# Redesigning a minibinder for a Cache domain, swap by swap

The binder covers a surface made of a long loop, the neighboring strands and the edge of a helix, where hydrophobic side chains mingle with charged ones. The target is a Cache domain-containing protein from Sphaerotilaceae, and the 64-residue minibinder meets it mainly through helices 2 and 3.

Target sequence: MIQRRLCLALAFTALGALSGQAWSSERGSKDEAKALCDAAAAHVKKVGIDQAAKDFAADRSKWMTKDLFPFVQELSGVMRFHINDKMIGKNFLEVKDASGKEFSKEMVNVARSGKSGWVDYEWAHPVTKKVEDKSAFIQRVAGADLLVGVGFYR

Starting binder: MIREIIKLLKEKEVNSLTFEVFLDVFESPDLDEEDPRVIRIVMIILKDNMPEYFEKNGYEKYLQ

Predicted structure:
Amino acid sequence: MIQRRLCLALAFTALGALSGQAWSSERGSKDEAKALCDAAAAHVKKVGIDQAAKDFAADRSKWMTKDLFPFVQELSGVMRFHINDKMIGKNFLEVKDASGKEFSKEMVNVARSGKSGWVDYEWAHPVTKKVEDKSAFIQRVAGADLLVGVGFYR
Amino acid sequence: MIREIIKLLKEKEVNSLTFEVFLDVFESPDLDEEDPRVIRIVMIILKDNMPEYFEKNGYEKYLQ
Repeated sequence: MIQRRLCLALAFTALGALSGQAWSSERGSKDEAKALCDAAAAHVKKVGIDQAAKDFAADRSKWMTKDLFPFVQELSGVMRFHINDKMIGKNFLEVKDASGKEFSKEMVNVARSGKSGWVDYEWAHPVTKKVEDKSAFIQRVAGADLLVGVGFYR
Repeated sequence: MIREIIKLLKEKEVNSLTFEVFLDVFESPDLDEEDPRVIRIVMIILKDNMPEYFEKNGYEKYLQ
């Protein structure tokens, strides 16, 4: 009886405090990035990209833990899901990072190989707003011309 | 310098996906003009799209 009352009271208080949290100061690990990528790719396969994008955006506590977030890109280079809505619909194949790397081409090459792998590039950190070193785990959605990536900041 | 180069690239209407993404990610009143990697991205965009202006102004030092 006491535990149920306490859990309900704390849950409402904690949920109220958590409703505004988009990002954590904690940094995701390499293993956590891969695990989230595996889960995101499986979800896209299960429900399709349109529903998966809605689910990712709606349940940030599940899909965007710490500084980890999934992105979904067509093998053509067109972004289908990203935490920055302005990225959606843009073709990333020729986009360069601060080292001049066309990082999306490498991601597409990994996805087309039929294997998964890590791609190193430079990207803005969602909390620091600085350009930082990032490594993304990349895999293709089985049976689709889509890749999923989740990166961690090194 | 970086804001003036961004303004110039906009005025010239450069056809660059890197510049389009840069604007959507970084352009704000809070842009850190002193971040070395922001400077490098802007210089890469400038060199690719306005190479004579880039060379004339001696900007190669920012890509080293």

Both the structures and the binding outcomes drawn from them are computed, not measured. Each design alters the parent sequence, meaning the best one so far. Residues discussed with numbers below 50 are the binder's, and those above 80 are the target's.

## 1. Position 37

Binder R37, on helix 3, lies against the target's E122 and V131 and forms salt bridges with E122 and D133. Does swapping R to Y at position 37 make predicted binding better or worse?

Result: Worse. Tyrosine adds contact with A98 and hydrogen-bonds to D133, but this probably cannot replace two salt bridges.

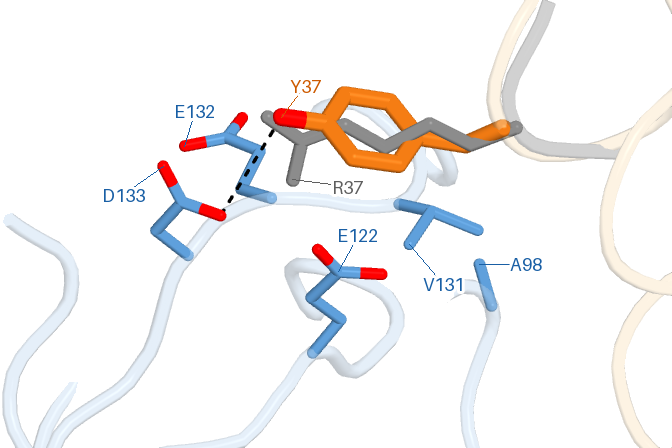
Y replaces R37 near target E122, V131 and D133, with the old side chain gray, the new one orange and target residues blue. Only one of the repeated predictions is pictured each time, with dashes for its possible hydrogen bonds; the text counts only contacts that most of the models share.

## 2. Positions 25 and 35

V25, on helix 2, rests on target M87 and W123, while loop residue D35 grazes K130 and V131. How would V to T at position 25 and D to G at position 35 change the modelled interaction?

Result: They would weaken it greatly. No reliable binding arrangement emerges, so contacts cannot explain the loss.

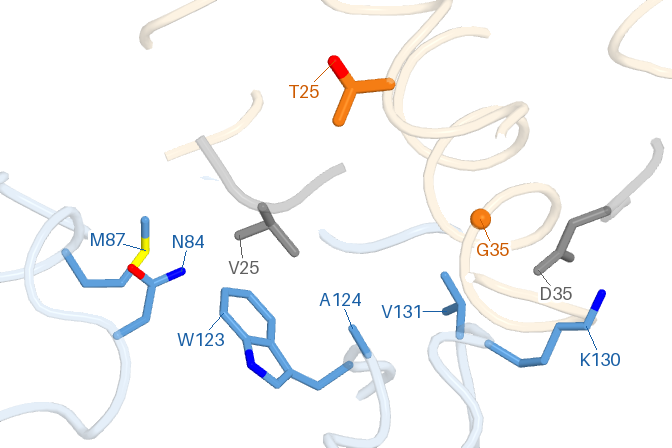
T25 and G35, overlaid on the parent's pose, with target M87, W123, K130 and V131.

## 3. Positions 37 and 38

R37 pairs with the target's two acids, and V38 only brushes V131. Do R to N at position 37 and V to M at position 38 help the binder stick in the prediction?

Result: No, they make it worse. Asparagine hydrogen-bonds to the V131 backbone but loses both salt bridges, the likelier cause, since methionine remains peripheral.

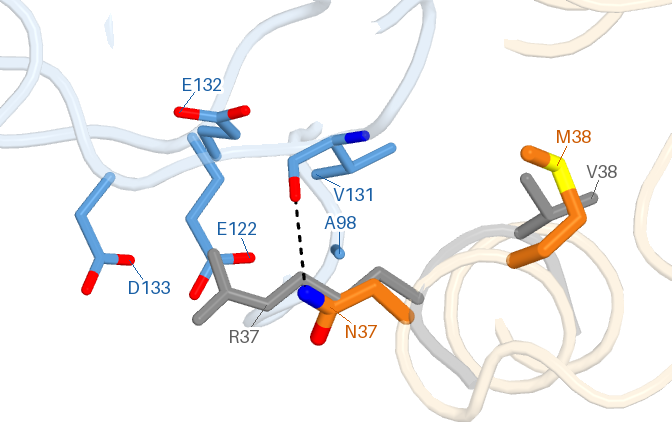
N37 and M38 with target E122, V131 and D133.

## 4. Positions 44 and 48

On helix 3, I44 touches target A98 and D48 forms a salt bridge with K96. What do I to Y at position 44 and D to Y at position 48 do to predicted affinity?

Result: Nothing discernible, so the parent stays. Y48 finds no lasting partner, but the binder shifts, bringing Y44 against K96 and G100, and L17 against K90, F92 and V95. These gains may offset the lost bridge.

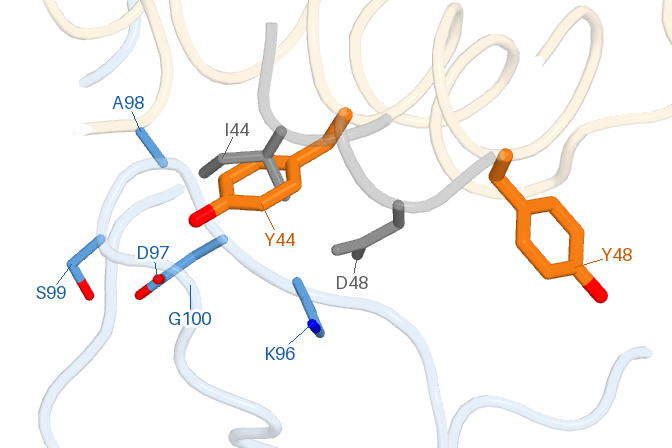
Y44 and Y48 with the target loop from K96 to G100.

## 5. Positions 37 and 40

Near R37 and its acidic partners, R40 hydrogen-bonds to the backbone of target A98. Are R to E at position 37 and R to K at position 40 deleterious to computed binding?

Result: Yes, severely. Glutamate puts a negative charge beside E122, where repulsion is likely, and lysine loses the backbone bond.

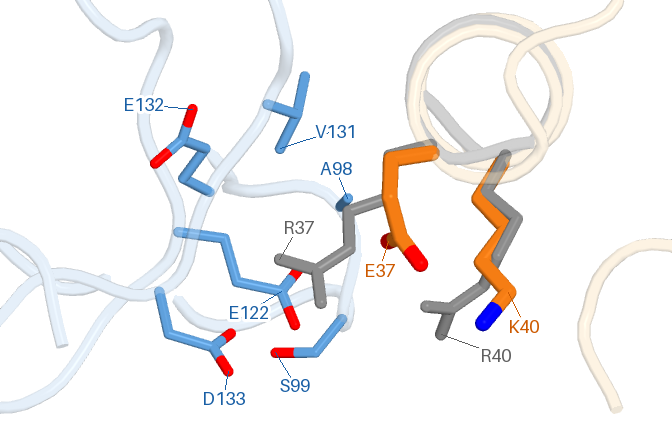
E37 and K40 with target A98, E122 and D133.

## 6. Positions 37 and 48

R37 bridges to target E122 and D133, and D48 to K96. Do R to F at position 37 and D to A at position 48 strengthen the predicted hold?

Result: No, it gets much weaker. The model finds no dependable placement, plausibly because neither replacement can pair with a charge.

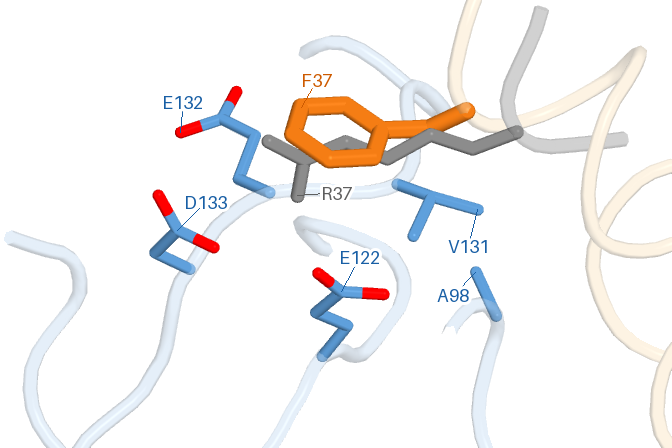
F37 with target E122, V131 and D133.

## 7. Positions 21 and 41

V21, on helix 2, meets the target's hydrophobic M87, F92, V95 and W123. I41, on helix 3, rests on A98. Is predicted binding better or worse with V to I at position 21 and I to L at position 41?

Result: Better, and this becomes the parent sequence. Both residues keep their partners, while L17 settles against K90, F92 and V95. That packing may outweigh D24's lost bridge to K90, though neither swap can be credited alone.

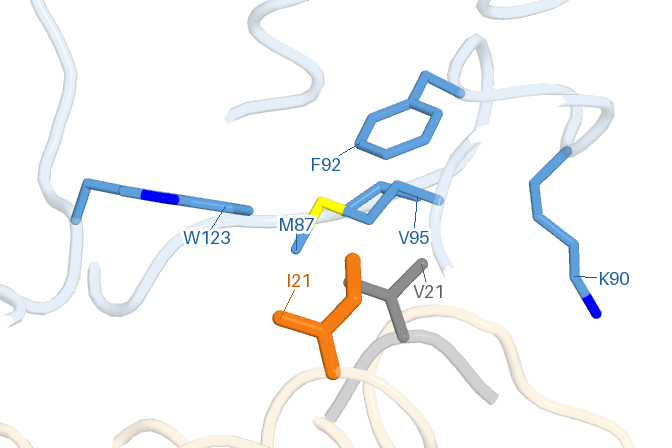
I21 with target M87, F92, V95 and W123.

## 8. Position 35

D35 now just skims target V131. How would D to Q at position 35 change the modelled interaction?

Result: It likely wouldn't, and the swap is not kept. Glutamine hydrogen-bonds to the V131 backbone, but a bond at the rim may gain little over bonding to water.

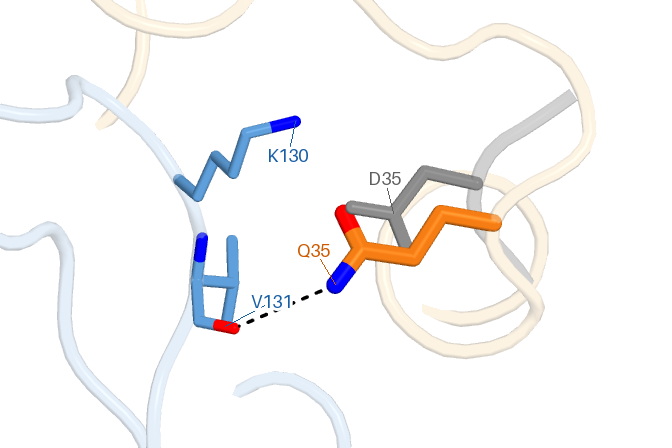
Q35 with target K130 and V131.

## 9. Position 41

L41 sits against target A98. Is L to M at position 41 expected to make the binder stick better?

Result: No, worse. Methionine touches the same alanine, so contacts do not explain the drop, though its flexibility may carry a cost.

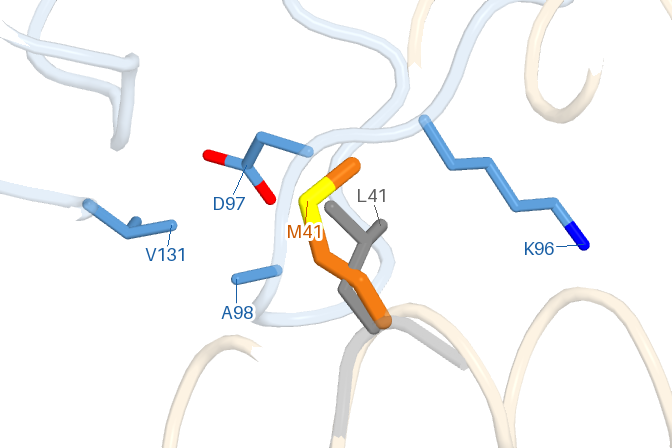
M41 with target K96, D97 and A98.

## 10. Positions 18 and 41

T18, on helix 2, hydrogen-bonds to the backbone of target K96, and L41 covers A98. What happens to predicted affinity with T to I at position 18 and L to H at position 41?

Result: It falls sharply. Isoleucine touches K96 but has no hydroxyl for the bond. Histidine bonds to that backbone instead, yet may be too polar to cover A98 well.

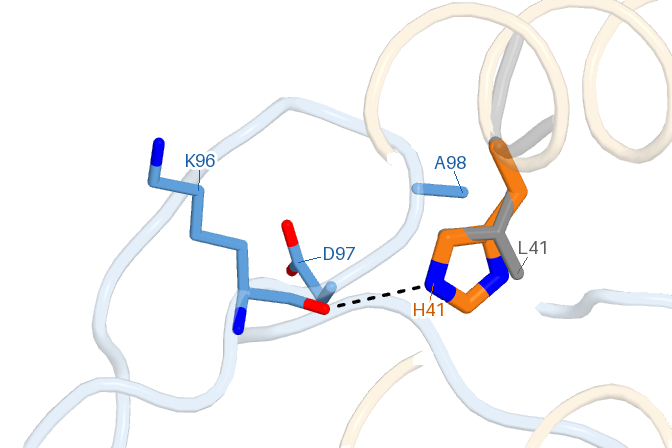
H41 with target K96, D97 and A98.

## 11. Positions 26 and 48

F26, on helix 2, lies on target A124 and V131, and D48 pairs with K96. Do F to M at position 26 and D to Q at position 48 harm computed binding?

Result: Yes. Methionine keeps both partners, while neutral glutamine hardly reaches K96. The missing salt bridge is the likelier cause.

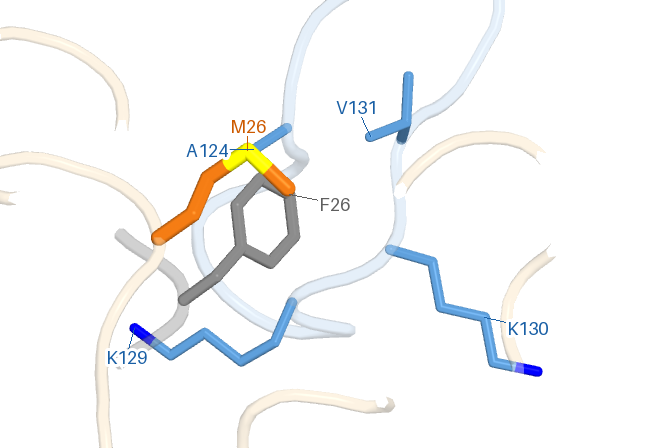
M26 with target A124 and V131.

## 12. Position 20

E20, on helix 2, forms a salt bridge with target K90. Does E to K at position 20 strengthen the predicted hold?

Result: No, it weakens. Lysine makes no stable contact, and its positive charge is probably unwelcome near K90.

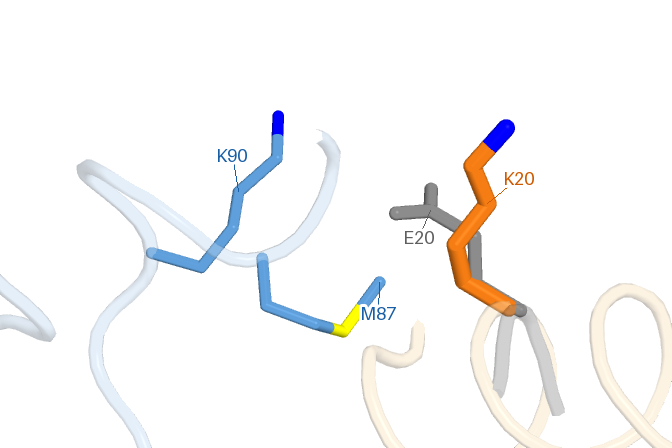
K20 with target M87 and K90.

## 13. Positions 20 and 41

E20 pairs with target K90, and L41 contacts A98. Is modelled binding better or worse with E to K at position 20 and L to Q at position 41?

Result: Worse. Lysine again has no partner. Glutamine stays on A98 and hydrogen-bonds to the K96 backbone, but does not make up for a swap that already hurts alone.

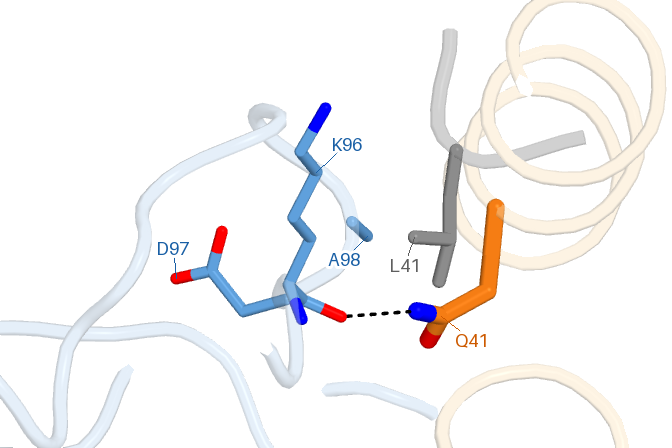
Q41 with target K96, D97 and A98.

## 14. Position 48

D48 offers its negative charge to target K96. How would D to I at position 48 change the predicted interaction?

Result: It would weaken it greatly. Isoleucine touches K96 without pairing with its charge. The bridge therefore seems important unless new contacts compensate, as they may in design 4.

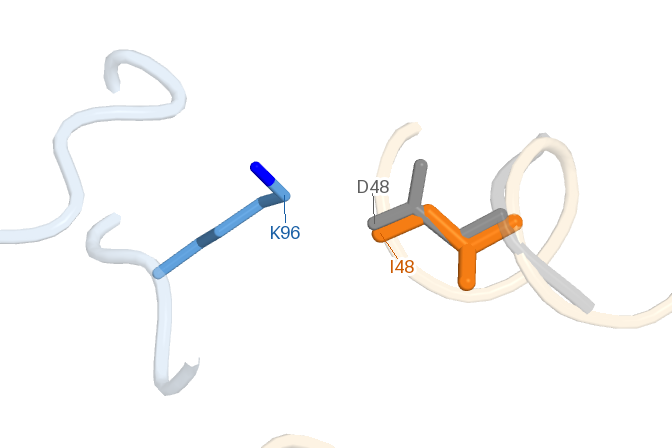
I48 with target K96.

## 15. Positions 20 and 21

E20 bridges to target K90, and I21 meets M87, F92, V95 and W123. Do E to T at position 20 and I to L at position 21 help the binder stick in the model?

Result: Yes, and both enter the parent sequence. Threonine gives up the bridge, while leucine keeps the same partners. F22 gains contact with D97, W123 and A124, perhaps outweighing losses at D24 and F26. The earlier trouble with K20 may thus owe more to its positive charge than to the missing bridge.

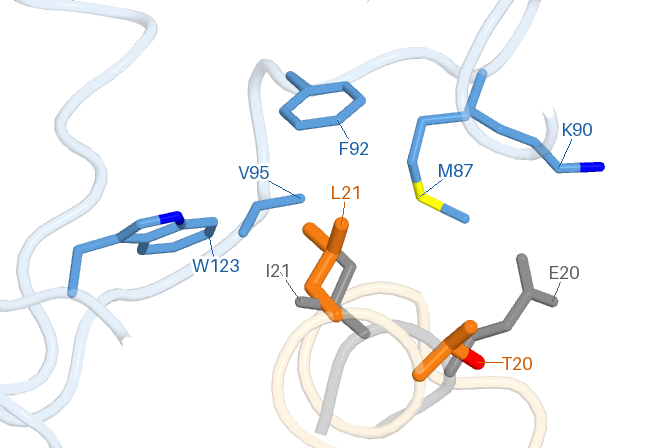
T20 and L21 with target M87, K90, F92, V95 and W123.

## 16. Position 21

L21 lies against target M87, F92, V95 and W123. What does L to S at position 21 do to predicted affinity?

Result: It rises, giving a new parent sequence. Serine touches only W123, but T18 now leans on K96 and V25 on K130. A small residue may let its neighbors settle closer, so bulk here seems unnecessary.

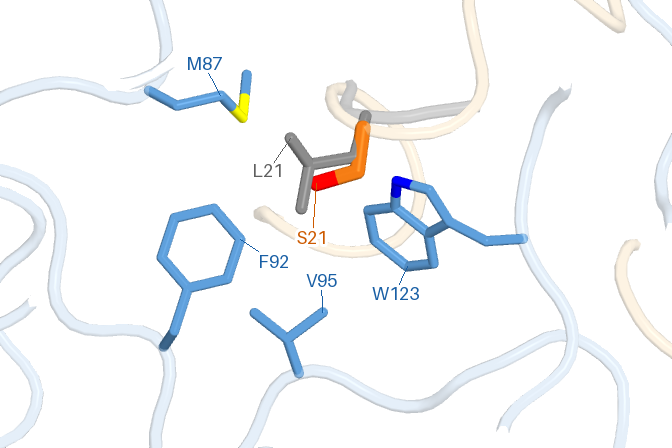
S21 with target M87, F92, V95 and W123.

## 17. Positions 17 and 25

On helix 2, L17 nestles against target M87, K90, F92 and V95, and V25 against A124, K130 and V131. Are L to F at position 17 and V to T at position 25 deleterious to computed binding?

Result: Yes. The binder shifts, leaving phenylalanine on K90 and N91 and threonine scarcely in contact. S21 and F22 both leave W123, so lost hydrophobic packing is a likely cause.

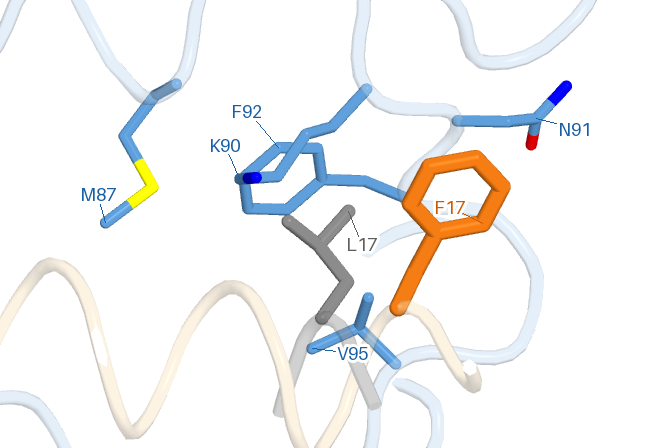
F17 with target M87, K90, N91, F92 and V95.

## 18. Positions 25 and 41

V25 touches target A124, K130 and V131, and L41 touches A98. Do V to E at position 25 and L to I at position 41 strengthen the predicted hold?

Result: No, it weakens greatly. Isoleucine keeps A98, but the binder moves, with glutamate hydrogen-bonding to N84 and lying on W123 and A124. L17 loses K90, F92 and V95, probably a costly exchange.

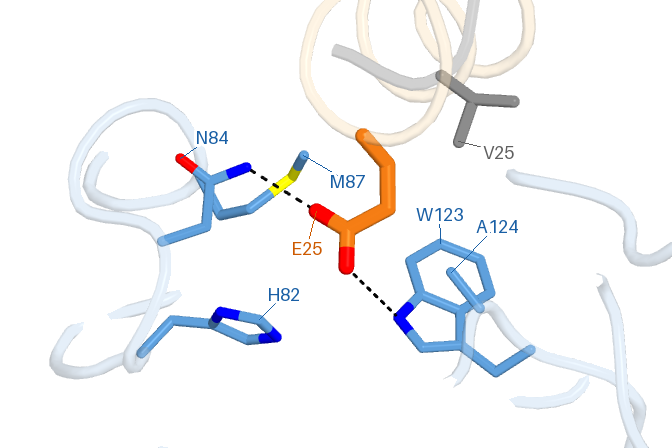
E25 with target N84, W123 and A124, the parent overlaid on the new pose.

## 19. Positions 25 and 37

V25 rests on target A124, K130 and V131, and R37 bridges to E122 and D133. Is predicted binding better or worse with V to L at position 25 and R to N at position 37?

Result: Worse. Leucine meets A124 and K129, while asparagine retains only V131. Losing the salt bridges probably matters, though leucine may contribute too.

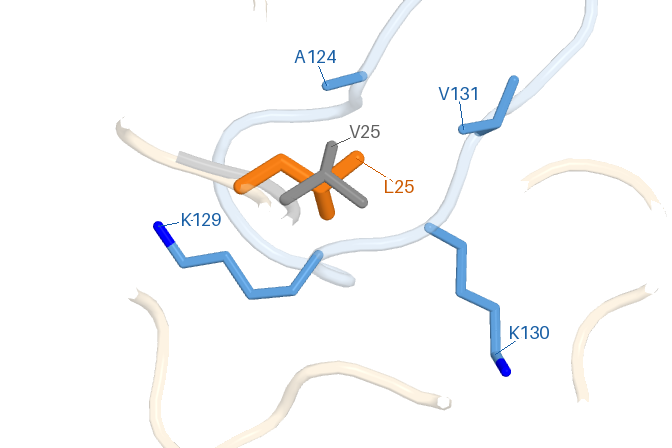
L25 with target A124, K129, K130 and V131.

## What this target wants

Design 16 is the best overall, carrying T20, S21 and L41. Its interface is modelled with confidence, and its predicted binding is far better than the starting binder's.

Final binder: MIREIIKLLKEKEVNSLTFTSFLDVFESPDLDEEDPRVIRLVMIILKDNMPEYFEKNGYEKYLQ

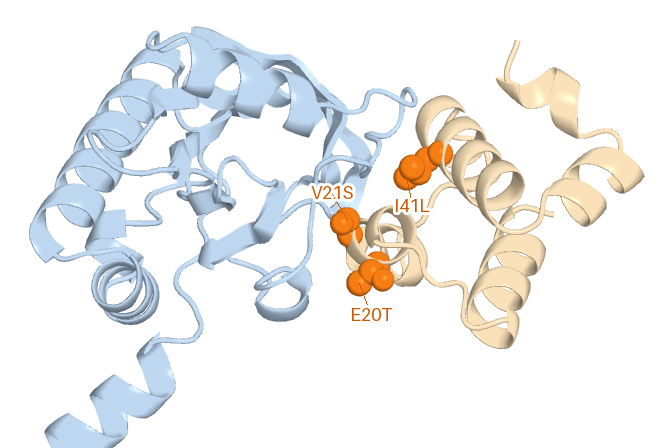
The final complex, with the target pale blue, the binder pale orange and side chains changed from the start as orange spheres.

The predictions favor matched charges on helix 3: arginine at 37 for the target's E122 and D133, and aspartate at 48 for K96. Between them, leucine at 41 covers A98 better than methionine does.

On helix 2, they favor L17 against the target's M87, F92 and V95, F22 against W123 and A124, and V25 against A124 and V131, with T18's hydroxyl bonding to the K96 backbone. Support for these comes from contacts or paired swaps, so it is less direct. Position 21 does best with a small serine, and position 20 accepts a neutral threonine.

The predictions argue against lysine at 20, removing the charge at 37 or 48 and, more tentatively, polar residues at 25 or 41. An added hydrogen bond does not by itself promise better predicted binding on this surface.